Client: The target is the LytR/CpsA/Psr regulator C-terminal domain-containing protein from Micrococcus, sequence: MRGTHVTVYNATRSQGLAASYAQRLTSAGYTSVDAKNWSGYGIQSSTVLYNGSANKAAAEAVGKELGFPVMQTPNLQVNGVAVVVTG
The binder is an antibody Fv, numbered sequentially along each chain, HC and LC; its starting sequence: VH: QVQLVQSGAEVKKPGASVKVSCKASGYDFTENFYHWVRQAPGQGLEWIGKIYPKSGTTHFNQKFEDRATLTVDRSTSTVYMELSSLRSEDTAVYYCAKTAFFGPDYWGQGTTVTVSS VL: DIQMTQSPSSLSASVGDRVTITCRTSGNIDNLLAWYQQKPGKAPKLLIYNANRLADAVPSRFSGSGSGTDYTLTISSLQPEDFATYYCQHEDEYYATFGGGTKVEIK

Folding the sequences together gives this model.
Amino acid sequence: MRGTHVTVYNATRSQGLAASYAQRLTSAGYTSVDAKNWSGYGIQSSTVLYNGSANKAAAEAVGKELGFPVMQTPNLQVNGVAVVVTG
Amino acid sequence: QVQLVQSGAEVKKPGASVKVSCKASGYDFTENFYHWVRQAPGQGLEWIGKIYPKSGTTHFNQKFEDRATLTVDRSTSTVYMELSSLRSEDTAVYYCAKTAFFGPDYWGQGTTVTVSS
Amino acid sequence: DIQMTQSPSSLSASVGDRVTITCRTSGNIDNLLAWYQQKPGKAPKLLIYNANRLADAVPSRFSGSGSGTDYTLTISSLQPEDFATYYCQHEDEYYATFGGGTKVEIK
Repeated sequence: MRGTHVTVYNATRSQGLAASYAQRLTSAGYTSVDAKNWSGYGIQSSTVLYNGSANKAAAEAVGKELGFPVMQTPNLQVNGVAVVVTG
Repeated sequence: QVQLVQSGAEVKKPGASVKVSCKASGYDFTENFYHWVRQAPGQGLEWIGKIYPKSGTTHFNQKFEDRATLTVDRSTSTVYMELSSLRSEDTAVYYCAKTAFFGPDYWGQGTTVTVSS
Repeated sequence: DIQMTQSPSSLSASVGDRVTITCRTSGNIDNLLAWYQQKPGKAPKLLIYNANRLADAVPSRFSGSGSGTDYTLTISSLQPEDFATYYCQHEDEYYATFGGGTKVEIK
């Protein structure tokens, strides 16, 4: 069941990168996916982010779907899981 | 370019209040937490609190909860920290810092606040 | 609230030395730990986040390790620019705290 909300952040200057990943997740069955621009500290590689133990399994599933590592951050303010893409 | 520029040094008497500003530029102000951290002379770093400008949500170190106020002005991309009922032990450098990841990653230059009679 | 005990409070070392600094926490923080470097008169600079991830543009001689309640910052070969004070930091949704600091001095 892929009902967890996922927000995809574009950490590049390439237009449409976050939307492209959002479409991949939608095609994989995720029913609630947003795309936004990233303004955080520069990270070196694409990463799945979550906050709290309740979101860990969902984050790992998204990480497996996209091939990205998963990390916890206490500063995540979106519902569900975030993905930051660098390419 | 990410920048956090703080207001200038302050000298205050015991019992007064101080309000320090921290102006952000080079990124989306509302998508980040802002922290305030102080450092007394010769001492370590002490966390005061944080604010999320988009919602106005604040969290404080219990030590400062009764005296510290954090606010934002979204139109100027500025965070403020006000500390009331000042004592000599409040003499410190006060830093603002932002994060959208794993804690404070960009820091302001610091604001020296001196509390003396 | 999590308490952070950093050790040692100071150490003296020579250029080229391997330096280790530890941070012990009062409860499991599940790798929500960062390391900062601070030089006199300057704001802290992020070195390590999530216990073992190197921040952008930080030299590879810096590394972080540990889990649960025990965390370590290692400088594999100390350089002249590494003489500074180092802080561990933990944060959750509601609170943040810093360790007491470790001053690394030239021998």
All structures here come from a prediction model, and each mutation's effect is inferred from how confident that model is in the interface; nothing has been measured. The first variant is HC T30E + HC N32V, both in CDR1. How does it compare with the starting design?

Consultant: It is predicted to bind better, so it becomes the parent. Neither original side chain holds a steady contact with the target. E30 doesn't either, and V32 only grazes target G40. The visible gains are elsewhere: HC V2 now packs against target Y41, and LC D56 against target Q44. The direct contacts of the two new residues explain little of the improvement, and the pair can't be separated.

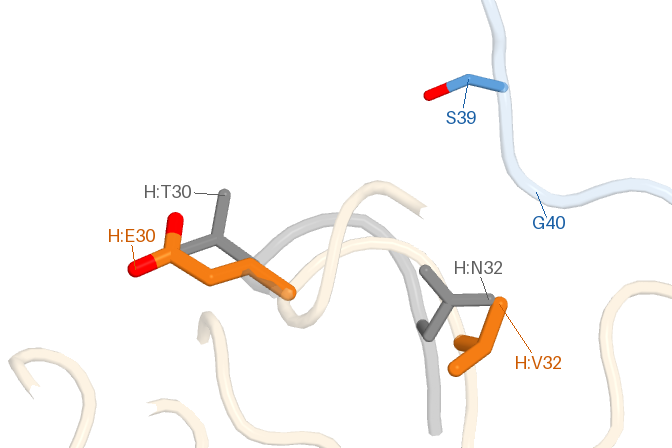
HC T30E and N32V near target S39 and G40, with the old side chains in gray, the new ones in orange and the target's residues in blue. Here and below, any dashes link polar atoms that lie close in one sampled model; some don't hold up in repeat predictions, and the text doesn't count them.

Client: On that parent, take HC Y52Q + HC F102Y + LC E93D: one mutation in HC CDR2, one in HC CDR3 and one in LC CDR3.

Consultant: That variant is predicted to bind far worse, and the parent stays. In the parent, HC Y52 packs on target Q77, HC F102 sits among target I43, L49, M71 and T73, and LC E93 lightly touches target N51 and P74. The variant's complex is modelled too uncertainly for its new contacts to be read. One plausible factor is that tyrosine brings a polar hydroxyl to a largely hydrophobic patch, but any of the three mutations could be responsible.

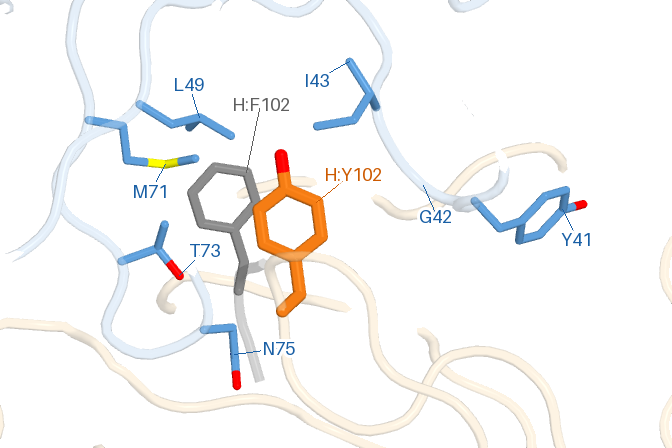
HC F102Y, with target Y41, G42, I43, L49, M71, T73 and N75.

Client: Next, HC F33H in CDR1, with LC L32T in CDR1 and LC D56Y in CDR2.

Consultant: Predicted to bind worse. HC F33 packs on target N75 and Q77, and H33 keeps only Q77. LC L32 packs on target Q72 and P74, whereas the smaller T32 just brushes Q72. LC Y56 also has a weaker hold on target Q44 than D56 had. There are gains, with HC T99 reaching target N75, and LC Y49 packing on target G42 and hydrogen bonding to the backbone of Q44. They don't appear to compensate for the lost packing, though the mutations can't be ranked.

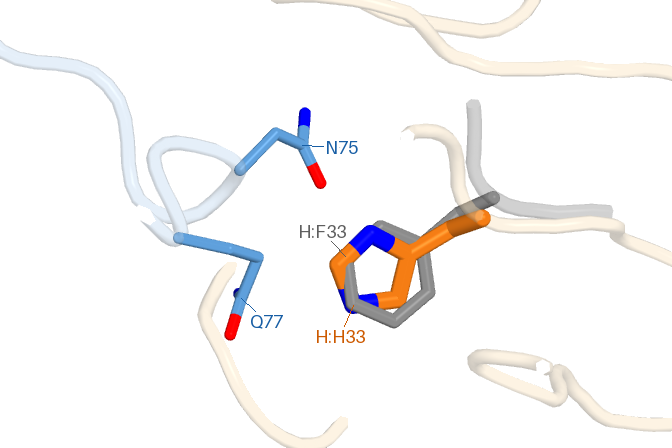
HC F33H, with target N75 and Q77.

Client: What about LC N31D alone, in CDR1, still on the same parent?

Consultant: It is predicted to bind worse, and here the mutation stands alone. Neither N31 nor D31 makes a steady contact with the target. The change adds a negative charge, but the contacts don't show why that should hurt.

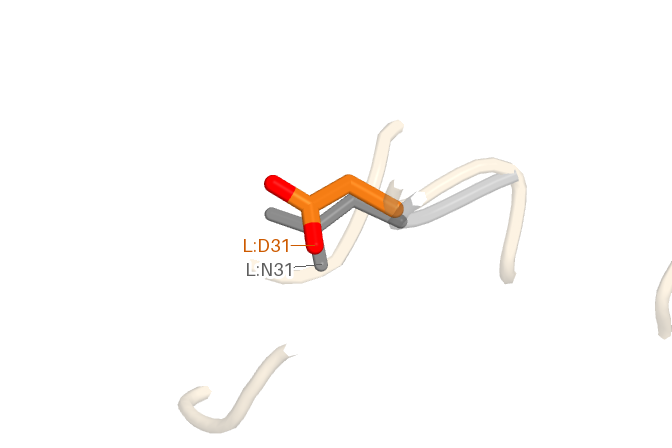
LC N31D, with no target residue close enough to be drawn.

Client: And HC F33Y by itself? It keeps the aromatic ring and adds a hydroxyl.

Consultant: The model again expects worse binding than the parent's. F33 packs on both target N75 and Q77; Y33 keeps Q77 but loses N75. HC V2 also lets go of target Y41. Since nothing else changes, the added hydroxyl is the likely cause: this spot seems to prefer a plain hydrophobic ring.

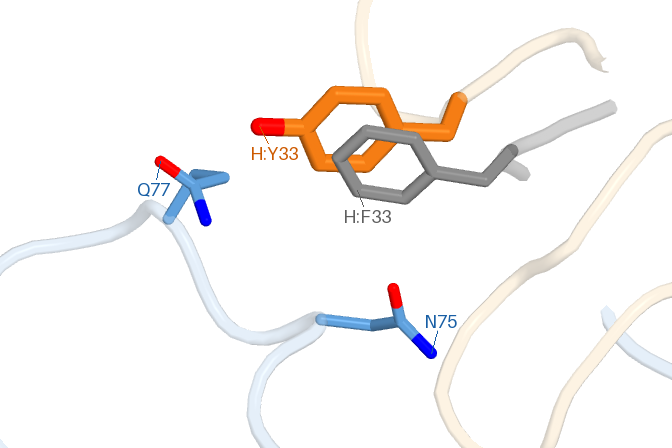
HC F33Y, with target N75 and Q77.

Client: Now HC G26S in CDR1, HC F102Y in CDR3 and LC N50S in CDR2, together.

Consultant: This one is predicted to bind worse too. Y102 hydrogen bonds to the backbone of target G42 and packs on G42, I43 and M71, but gives up F102's packing on target L49 and T73. S26 loses G26's light contacts with target S39 and Y41, while LC S50 packs on target M71, which N50 only grazed. HC F101 trades target T73 for L76, HC D28 hydrogen bonds to target S39, and LC Y49 gains M71. Perhaps the new polar contact doesn't repay the lost hydrophobic packing, but no single mutation can be blamed.

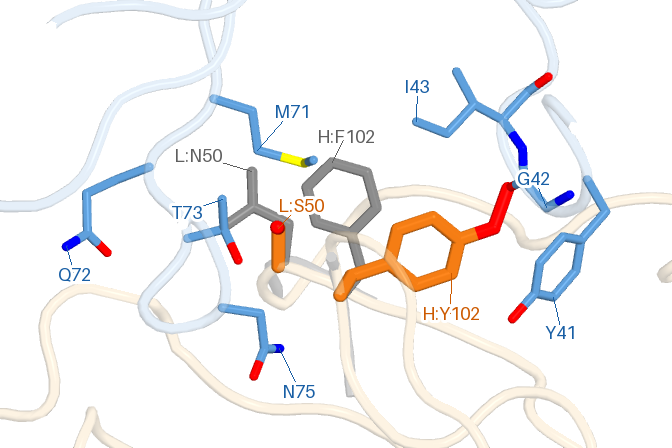
HC F102Y and LC N50S, with target Y41, G42, I43, M71, Q72, T73 and N75.

Client: Consider HC Y27V + HC F33L + HC Y52G, which removes three aromatic rings from CDR1 and CDR2.

Consultant: The variant is predicted to bind worse, so the parent holds. Y27 packs on target Y41, while V27 only skims target S39. G52 has no side chain to replace Y52's packing on target Q77. L33 still packs on target N75 and Q77, as F33 does. HC T99 gains N75 and HC F101 gains L76. Lost side-chain bulk at 27 and 52 is a reasonable suspect, though a share from F33L can't be excluded.

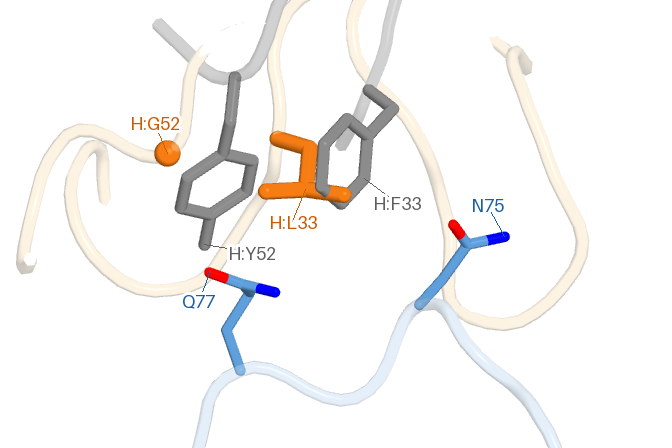
HC F33L and Y52G, with target N75 and Q77.

Client: HC G103S is a single mutation in CDR3, right beside the two phenylalanines. What does it do?

Consultant: It is predicted to bind worse. G103 lightly touches target N75, and S103 has no steady contact. The neighbouring F101 also loses its backbone hydrogen bond to N75, even as LC Y49 and N50 gain packing on target M71. The added side chain may disturb the loop, but the contacts give only a partial explanation.

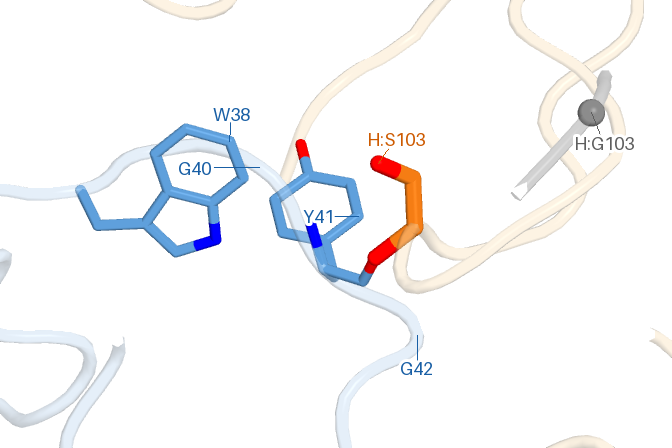
HC G103S, with the old binder laid onto the new pose, near target W38, G40, Y41 and G42.

Client: Then HC D28E in CDR1, HC A100G in CDR3 and LC N50L in CDR2.

Consultant: Worse binding is predicted for this combination. D28's backbone hydrogen bond to target S39 gives way to light contact by E28 with N37 and S39. G100 loses A100's packing on target W38, as expected when a methyl group is removed. LC L50 does pack on target M71, but LC R53 leaves that same residue. HC V2 loses target Y41 and F101 loses T73, while HC D105 gains Y41 and T99 gains N75. The three effects remain tangled.

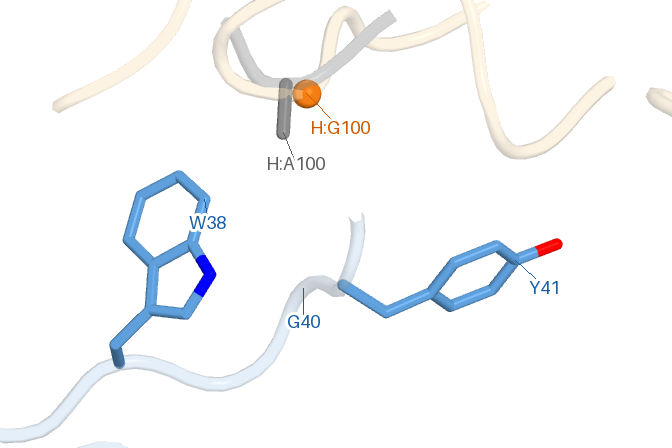
HC A100G, with target W38, G40 and Y41.

Client: Both CDR3 phenylalanines change next: HC F101Y + HC F102D.

Consultant: Predicted to bind worse than the parent. F101 packs on target W38, I43, L49, T73 and V84; Y101 keeps W38, L49 and T73, gains N75 and L76, and loses I43 and V84. D102 holds on to target I43 and M71 but drops L49 and T73. Elsewhere, A100 loses W38 and LC E91 loses its hydrogen bond to N75, outweighing, it seems, new contacts from HC D28, HC T99 and LC D56. A negative charge among hydrophobic residues is a likely handicap, but F101Y may contribute.

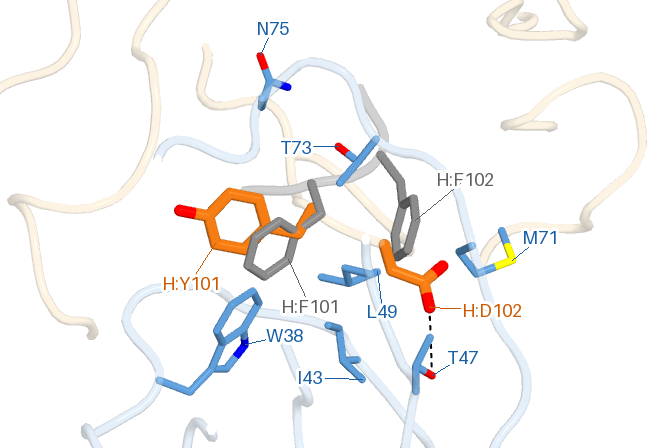
HC F101Y and F102D, with target W38, I43, T47, L49, M71, T73 and N75.

Client: Try HC F101N in CDR3 with LC E93T in CDR3.

Consultant: This variant is predicted to bind far worse. The parent's F101 fills a mostly hydrophobic pocket of target W38, I43, L49, T73 and V84, and its backbone hydrogen bonds to T73 and N75. The variant's pose is too uncertain to say what N101 or T93 touches. A small polar side chain is a poor substitute for phenylalanine there, which probably matters, although E93T also removes a charge near target N51 and P74.

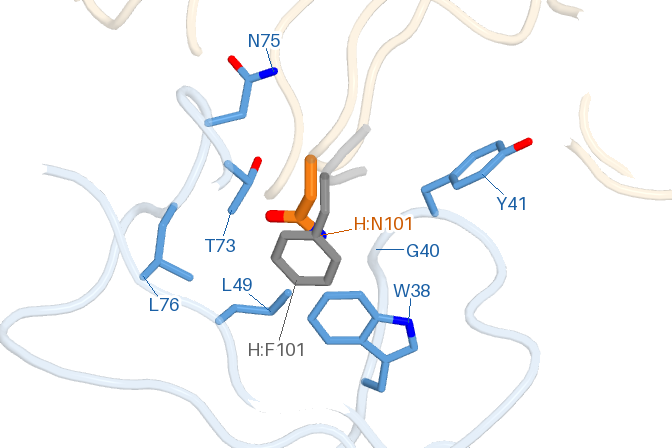
HC F101N, with target W38, G40, Y41, L49, T73, N75 and L76.

Client: Next, HC Y52N in CDR2, HC P104Y in CDR3 and LC L32Q in CDR1.

Consultant: This is predicted to bind better and becomes the new parent. N52 replaces Y52's packing on target Q77 with a hydrogen bond. Q32 likewise hydrogen bonds to target Q72, where L32 packed on Q72 and P74. Y104, like P104, has no steady contact. HC E30 and V32 gain backbone hydrogen bonds to Q77, and HC E31 forms a salt bridge with target K36, while F101 loses its backbone hydrogen bond to N75. Polar side chains plausibly suit these two glutamines, but the mutations arrive together.

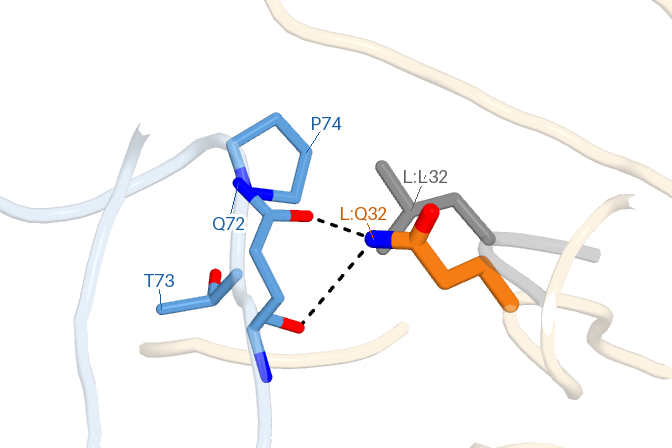
LC L32Q, with target Q72, T73 and P74.

Client: On the new parent, how do HC D105E, LC E91Q and LC D92E fare, all in CDR3 loops?

Consultant: Together they are predicted to bind far worse. LC E91 packs on target P74 and hydrogen bonds to N75; Q91 only grazes both. E92 touches P74 as lightly as D92 did, and HC E105 actually gains packing on target Y41. Other losses are V2 from Y41, F33 from L76, and K50's hydrogen bond to N75. Glutamine is close to glutamate in size, so the missing charge may matter at 91, but the variant doesn't isolate it.

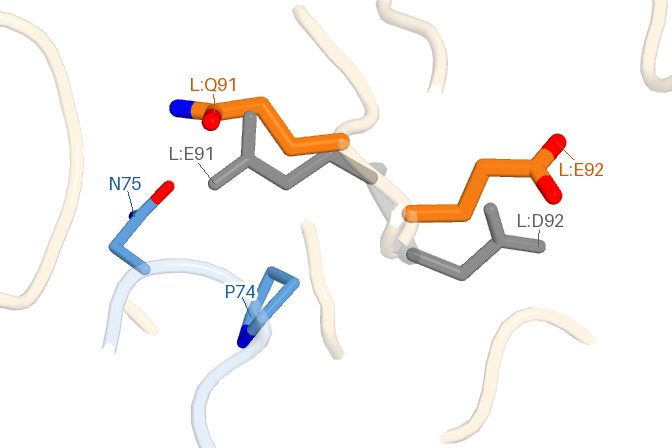
LC E91Q and D92E, with target P74 and N75.

Client: And HC N52L + LC N50L, both in CDR2?

Consultant: Far worse binding is predicted, and the parent stays. L52 still packs on target Q77 but can't make N52's side-chain hydrogen bond. HC E30 and V32 lose their backbone hydrogen bonds to Q77 as well, and V2 loses Y41. LC L50 merely brushes target M71, where N50 packs. A hydrophobic side chain seems a poor match for polar Q77, with N50L a possible accomplice.

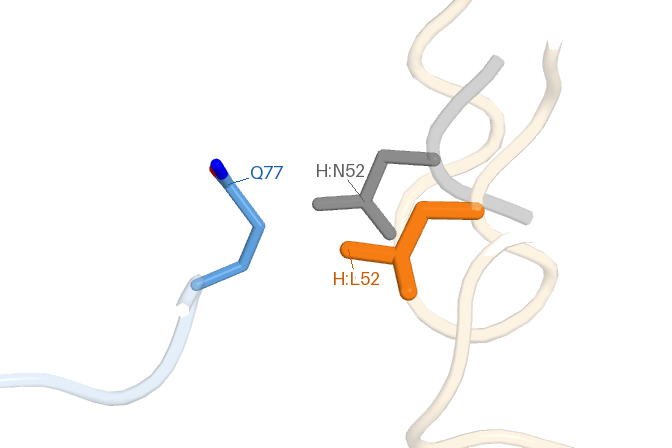
HC N52L, with target Q77.

Client: LC I29V, in CDR1, trims one hydrophobic residue to a slightly smaller one. What happens?

Consultant: It is predicted to bind better, and it is carried forward. Neither I29 nor V29 touches the target steadily. HC Y27 gains packing on target G40, and HC D28 packs on S39 and pairs with it backbone to backbone. Against that, E31's salt bridge with K36, V32's hydrogen bond to Q77 and one from LC L54 to Q44 disappear. The mutation acts alone, so the credit is its own, but this exchange of contacts doesn't clearly explain it.

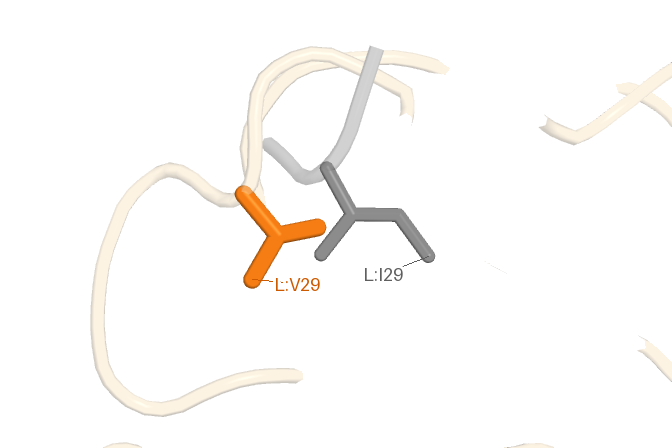
LC I29V, with no target residue close enough to be drawn.

Client: Which design is best overall, and what is its sequence?

Consultant: The best is this last parent, carrying HC T30E + N32V + Y52N + P104Y and LC I29V + L32Q. It is predicted to bind far better than the starting design, with moderate confidence in the modelled interface. Its sequence: VH: QVQLVQSGAEVKKPGASVKVSCKASGYDFEEVFYHWVRQAPGQGLEWIGKINPKSGTTHFNQKFEDRATLTVDRSTSTVYMELSSLRSEDTAVYYCAKTAFFGYDYWGQGTTVTVSS VL: DIQMTQSPSSLSASVGDRVTITCRTSGNVDNQLAWYQQKPGKAPKLLIYNANRLADAVPSRFSGSGSGTDYTLTISSLQPEDFATYYCQHEDEYYATFGGGTKVEIK

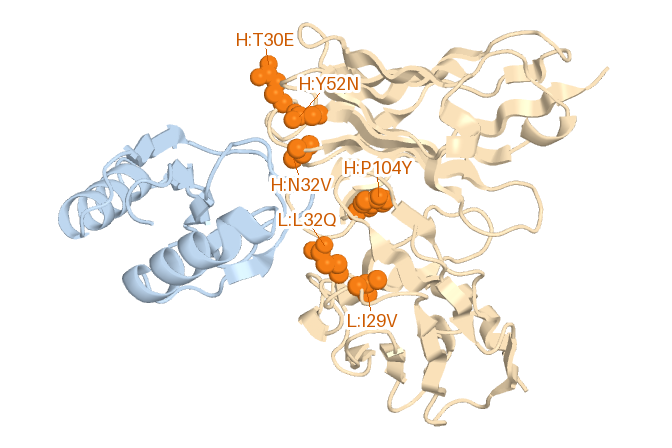
The whole final complex, target in pale blue and binder in pale orange, with the side chains that differ from the start as orange spheres.

Client: So what does this target want from a binder?

Consultant: The predictions favor a hydrophobic core from HC CDR3. F101 packs on target W38, I43, L49, T73, L76 and V84, and F102 on I43, L49, M71 and T73. Every replacement tried at either position is predicted to bind worse or far worse, always alongside other mutations, so keeping both phenylalanines is the cautious choice. HC 33 also favors phenylalanine, against target N75, L76 and Q77; tyrosine alone is enough to weaken the prediction.

Around that core, polar partners look useful: asparagine at HC 52 for target Q77, glutamine at LC 32 for Q72, and glutamate at LC 91 for P74 and N75. HC K50 hydrogen bonds to N75 and to the backbone of P74, and LC E93 to N51. Support for these is softer, because 52, 32, 91 and 93 changed only in combinations and K50 was never varied.

What to avoid is polar or charged side chains in place of the CDR3 phenylalanines, and leucine at HC 52. G103S and LC N31D are each predicted to hurt on their own, so residues with little or no contact still deserve care. LC I29V makes the same point from the other side: a residue that never touches the target can still improve the prediction.